# Side-chain edits in a minibinder against a DUF6096 family protein

The target is a DUF6096 family protein from uncultured Megasphaera sp.

Target sequence: MKKSKPIQIGSTTYELYFTIADLRHIEQELGKSLISIVLQGPYTPTQITVDFLMAVLRYGLHDGDKRRTDEELYDLLDQYCADEAHNLDRLGYELLMALYDTGFFIPRTAAKTAVPGKKNPLPA

Starting binder: NSFIEIQLNFLKGLPKRYLKGKKAEEIFERLKRLIKKNEDKLDRDKLFKIILAVFDVLGKKGTITKKDVDKIIEKVV

All structures and binding effects described here are computed rather than measured.

## Trial 1: F10I+D45H+L52V

Bearing F10I+D45H+L52V, the binder is predicted to bind far less strongly than the starting design. No reliable pose emerges, so the new contacts are unknown. Originally, binder F10 lies against target P45, Y93 and L96, binder L52 meets target R90, Y93 and E94, and binder D45 has no lasting contact. The loss cannot be assigned to one edit. The starting design remains the template, the best design so far and the basis for the next trial.

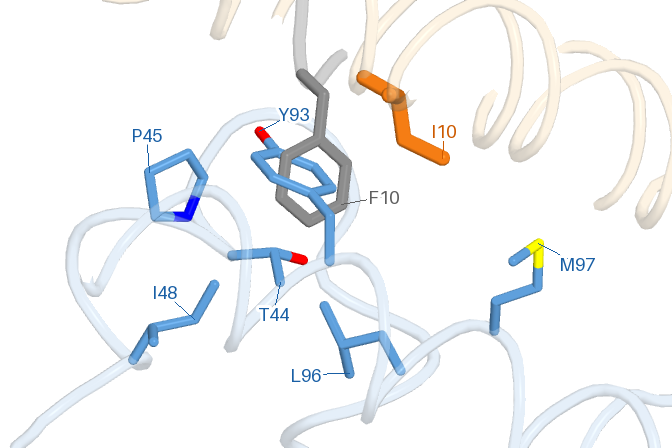
F10I near target P45, Y93 and L96, with the old side chain gray, the new one orange and target residues blue. Throughout, dashed lines are the polar contacts of just the one model drawn; the discussion ignores those that don't recur across predictions.

## Trial 2: I6F

Here I6F raises predicted binding. In the binder's first helix, I6 touches only target Y100, whereas F6 also reaches V38 and M97. The larger ring probably covers this hydrophobic patch more fully. The pose shifts as well, adding hydrogen bonds from the binder's F3 backbone to target Y100 and from binder Y18 to target D89. I6F enters the template.

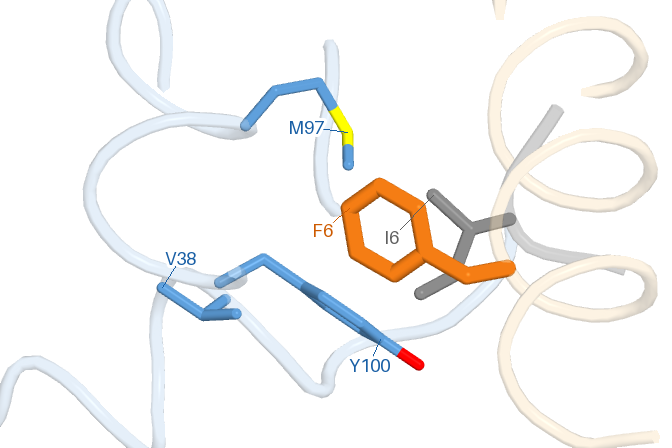
I6F beside target V38, M97 and Y100.

## Trial 3: F48E

F48E is expected to leave the complex about as stable as before. In the binder's third helix, F48 rests on target K5, Y93 and M97. Glutamate keeps the M97 contact and forms a salt bridge with K5, but gives up Y93 and sits near the target's negatively charged D101. These effects plausibly cancel. The template retains F48.

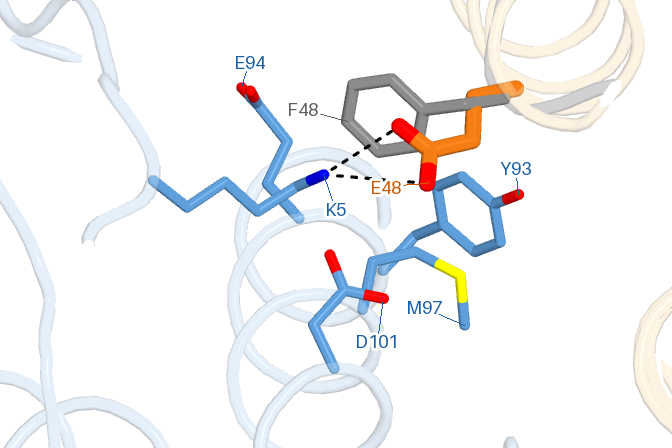
F48E among target K5, Y93, M97 and D101.

## Trial 4: F3G

For the F3G variant, predicted binding deteriorates. Binder F3 covers target M97 and Y100 and hydrogen-bonds to Y100 through its backbone; glycine only grazes Y100. The binder repositions, gaining some contacts while its F6 leaves target V38 and its F10 leaves target P45. Losing the ring likely removes an anchor, and glycine may also loosen the helix. F3 stays.

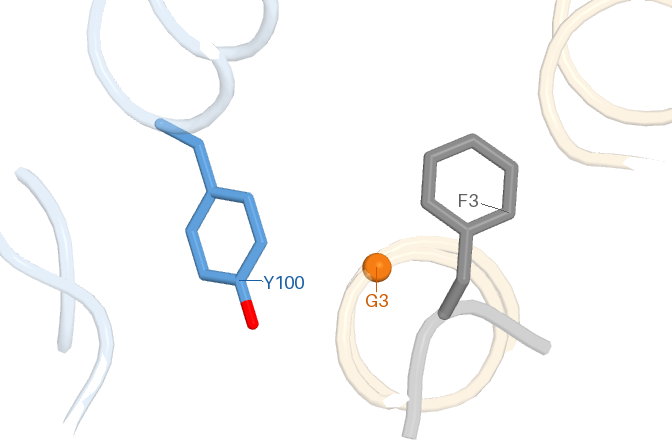
F3G beside target Y100, with the old binder superimposed on the new pose.

## Trial 5: F10Y

With F10Y applied, modelled binding is enhanced. The binder's ring stays against target P45, Y93 and L96 and exchanges I48 for T44. Nearby, binder F6 gains target L96 and binder Q7 gains target M97, although other contacts lapse, including the F3 backbone hydrogen bond. The hydroxyl has no evident hydrogen-bond partner, so the benefit may come from adjusted packing along the first helix. F10Y is carried forward.

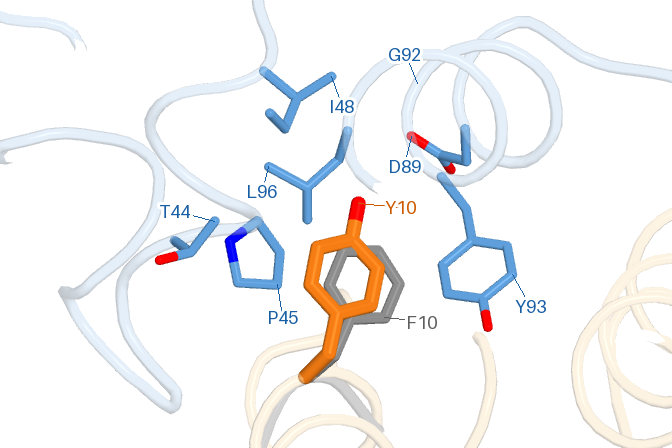
F10Y near target T44, P45, I48, Y93 and L96.

## Trial 6: Q7M

The Q7M variant is predicted to show much weaker binding than the template. Methionine touches target Y93 and M97 just as binder Q7 does, but cannot reproduce the amide's hydrogen bond to Y93. Binder F6 also loses target L96, and binder D56 loses target A85. The size of the drop suggests that this hydrogen bond matters greatly amid otherwise hydrophobic packing. Q7 is kept.

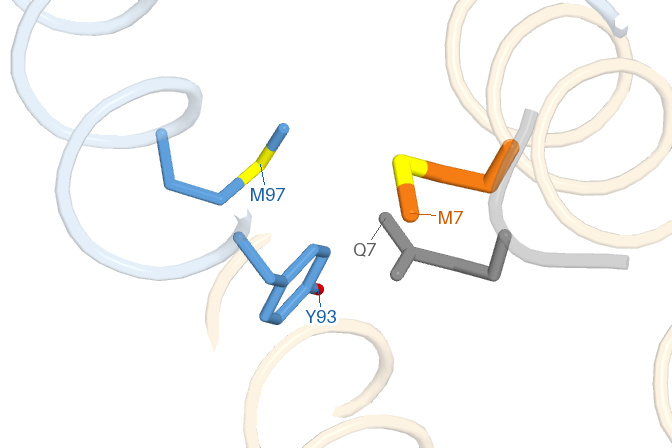
Q7M beside target Y93 and M97.

## Trial 7: Q7M+Y10L+I51M

Bearing Q7M+Y10L+I51M, the binder is expected to bind far less strongly. In a shifted pose, binder M7 lacks the hydrogen bond to target Y93 and scarcely reaches M97. Binder L10 trades packing on target Y93 and L96 for Y100, though its backbone hydrogen-bonds to Y93. Binder M51 adds target M97, while binder F48 and L52 both leave target Y93. Q7M alone could account for a large loss, so the other edits cannot be judged. The template stands.

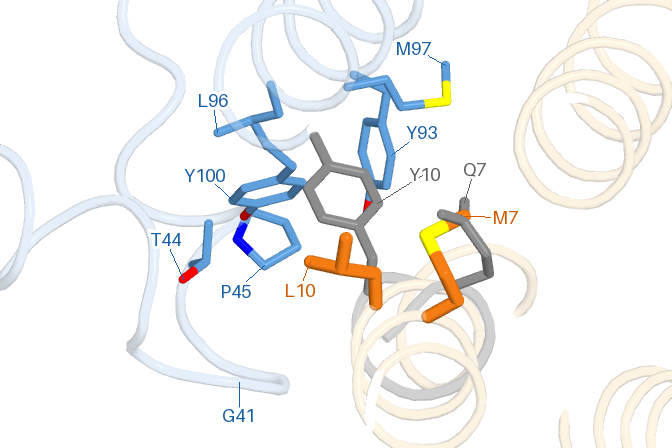
Y10L and Q7M near target T44, P45, Y93, M97 and Y100.

## Trial 8: N9W+I51F+L52V

Here N9W+I51F+L52V sharply lowers predicted binding. In the template, binder N9 touches the target's loop at G41, and binder I51 and L52 both lean on target Y93. Bulky rings at positions 9 and 51 might crowd the interface, but the variant yields no dependable pose with which to check this. None of the edits is retained.

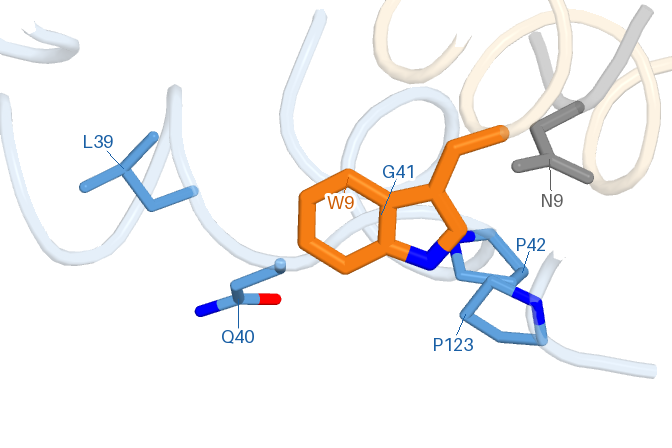
N9W near target Q40, G41 and P42.

## Trial 9: N9A+I51V+F55H

N9A+I51V+F55H is expected to strengthen the complex. Each new binder residue keeps its predecessor's partners: A9 meets target G41, V51 meets Y93, and H55 meets D89, R90 and Y93. Binder Y10 loses target T44. The contacts do not explain the gain. Smaller side chains may fit more comfortably, and alanine favors a helix, but no edit can take individual credit. All three join the template.

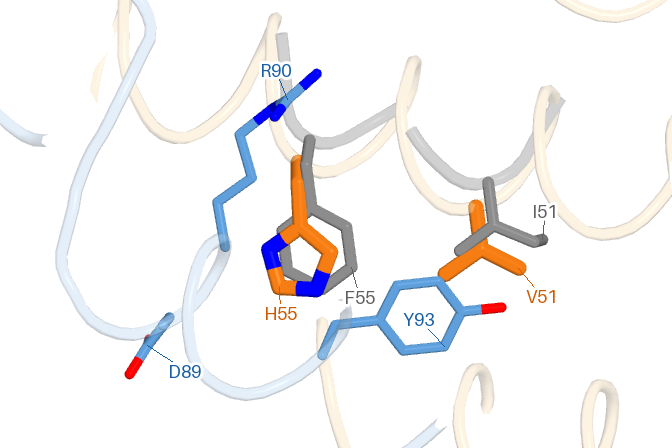
F55H and I51V beside target D89, R90 and Y93.

## Trial 10: A9Y

For the A9Y variant, predicted binding persists almost unchanged. Binder A9 touches target G41, whereas tyrosine lies against target Y43 and hydrogen-bonds to it. This loop-facing position evidently has room for a ring, yet the new hydrogen bond may do little more than replace bonds to water. A9 remains.

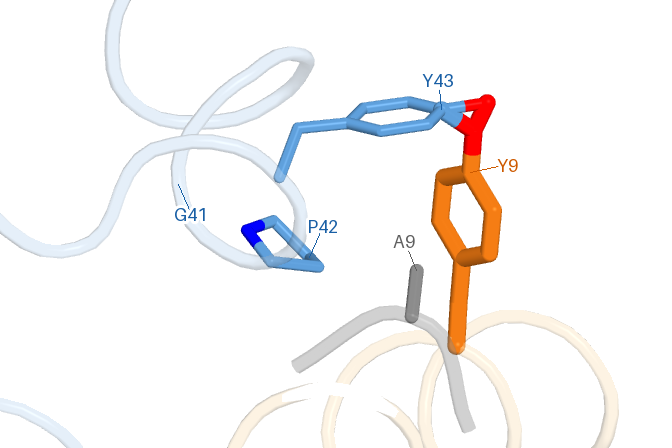
A9Y beside target G41, P42 and Y43.

## Trial 11: D56Y

With D56Y applied, modelled binding is reduced. Tyrosine preserves the contact with target A85 but removes the salt bridge between binder D56 and target R90, the likeliest cause of the decline. Binder L52 also loses target E94, and binder R44 comes near the like charge of target K5. The template keeps D56.

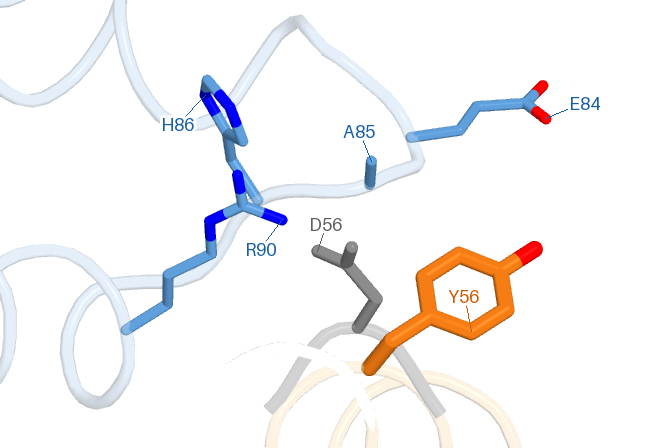
D56Y near target E84, A85 and R90.

## Trial 12: F6L+Y10I+F48L

The F6L+Y10I+F48L variant is expected to bind far more weakly than the template. Three binder rings become aliphatic side chains, and the pose moves. L6 retains target M97 and Y100 but loses V38, L96 and I106, which F6 reaches in the current template. Binder I10 keeps target Y93 but exchanges P45 and L96 for P42, and binder L48 loses target K5. Hydrophobic character alone seems insufficient without the rings' reach, though the edits' shares are unknown. All are discarded.

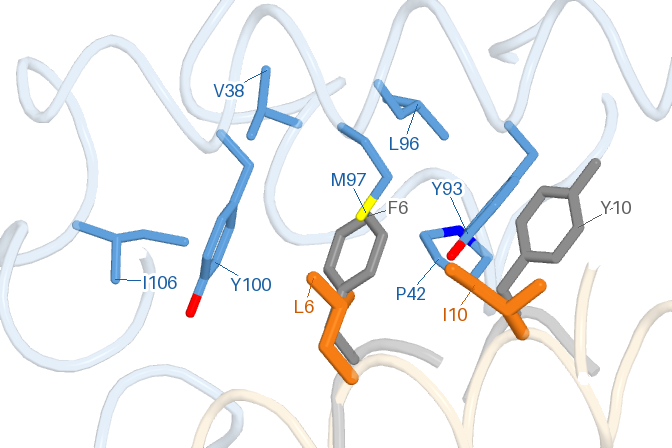
F6L and Y10I near target V38, P42, Y93, L96, M97, Y100 and I106.

## Trial 13: H55F

Bearing H55F, the binder is predicted to bind with roughly unchanged strength. Either ring lies against target D89, R90 and Y93, and binder Y10 regains target T44. This reversal isolates position 55 and suggests that the gain in trial 9 owes more to N9A, I51V or both. H55 stays in the template.

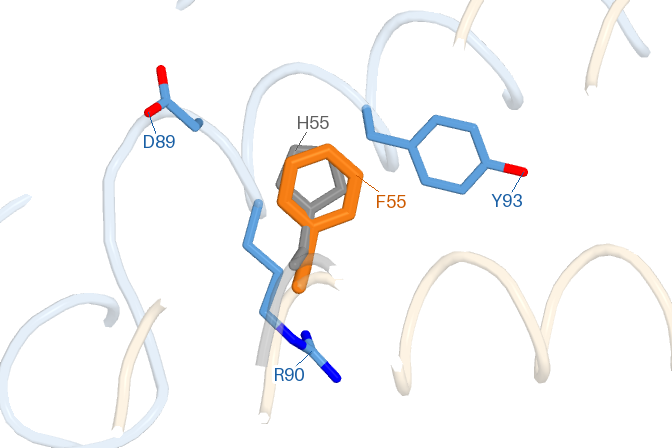
H55F beside target D89, R90 and Y93.

## Trial 14: Q7A+R17H+L52D

Here Q7A+R17H+L52D greatly lowers computed binding. No trustworthy pose is obtained. Alanine cannot make binder Q7's hydrogen bond to target Y93, and the shorter, mostly neutral histidine is unlikely to preserve binder R17's salt bridge with target D89. L52D puts a negative charge where leucine touches target Y93 and the acidic E94. Any of these could contribute, and the template is unchanged.

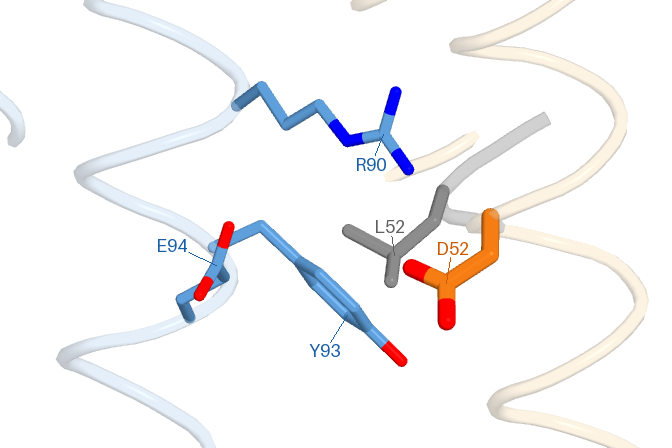
L52D near target R90, Y93 and E94.

## Trial 15: L52V

L52V is expected to leave the strength of the complex about the same. Binder L52 touches target R90, Y93 and E94, while valine reaches only Y93, so the outer contacts appear dispensable. This points toward the accompanying edits as the source of the losses in trials 1 and 8, although those templates differ. L52 is retained.

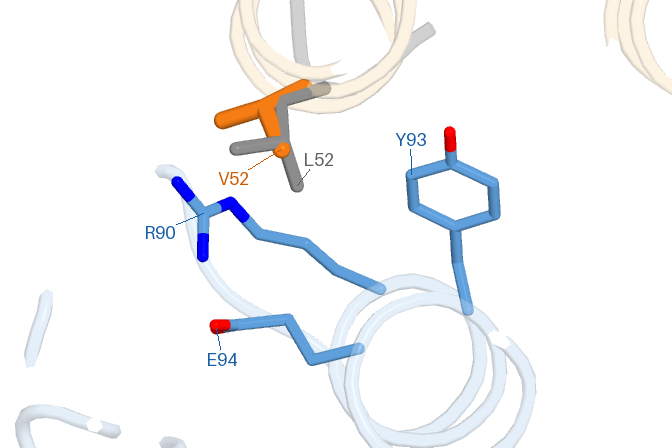
L52V beside target R90, Y93 and E94.

## Trial 16: Y10R

For the Y10R variant, predicted binding deteriorates severely. Binder R10 still touches target Y93 and gains a salt bridge to D89 and a hydrogen bond to its backbone, but abandons P45 and L96. As the pose shifts, binder Y18 loses its own hydrogen bond to target D89. The new charge pair apparently cannot replace a ring in this hydrophobic site. Y10 stays.

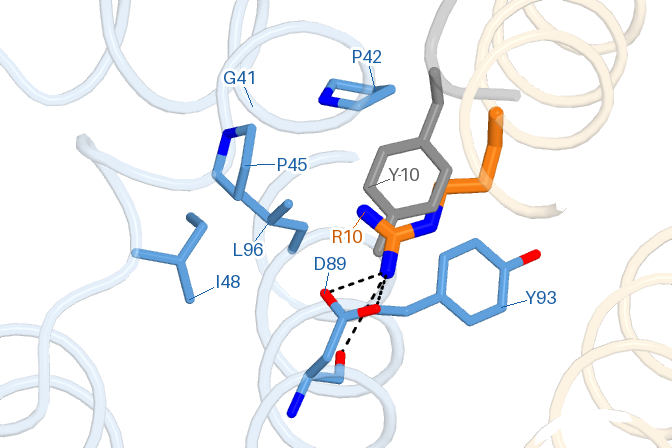
Y10R near target P45, D89, Y93 and L96.

## The final design

The best design overall comes from trial 9 and carries I6F+N9A+F10Y+I51V+F55H. It is predicted to bind far better than the starting design, with a confidently modelled interface.

Final sequence: NSFIEFQLAYLKGLPKRYLKGKKAEEIFERLKRLIKKNEDKLDRDKLFKIVLAVHDVLGKKGTITKKDVDKIIEKVV

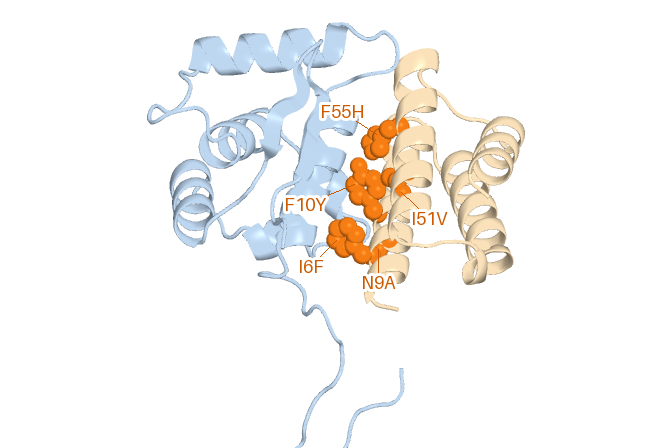
The final complex, with the target pale blue, the binder pale orange and side chains that differ from the start as orange spheres.

## What this target wants from a binder

The predictions favor aromatic rings along the binder's first helix: F3 on target M97 and Y100, F6 across the patch from target V38 to Y100 and I106, and Y10 against target P45, Y93 and L96. Between them, binder Q7 supplies a hydrogen bond to target Y93, the residue on which both contacting helices converge.

They also favor an acid at binder position 56, facing target R90. Salt bridges from binder R17 to target D89 and binder R44 to target D101 persist from the start, though neither is tested alone.

Other binder positions are more permissive: 9 accepts alanine or tyrosine, 48 phenylalanine or glutamate, 52 leucine or valine, and 55 histidine or phenylalanine. Valine at 51 is supported only in combination.

The models argue against removing the ring at 3, losing the hydrogen bond at 7, putting arginine at 10 or giving up the charge at 56. Aliphatic residues at 10 and larger ones at 51 also warrant caution, though they fare poorly only alongside other edits.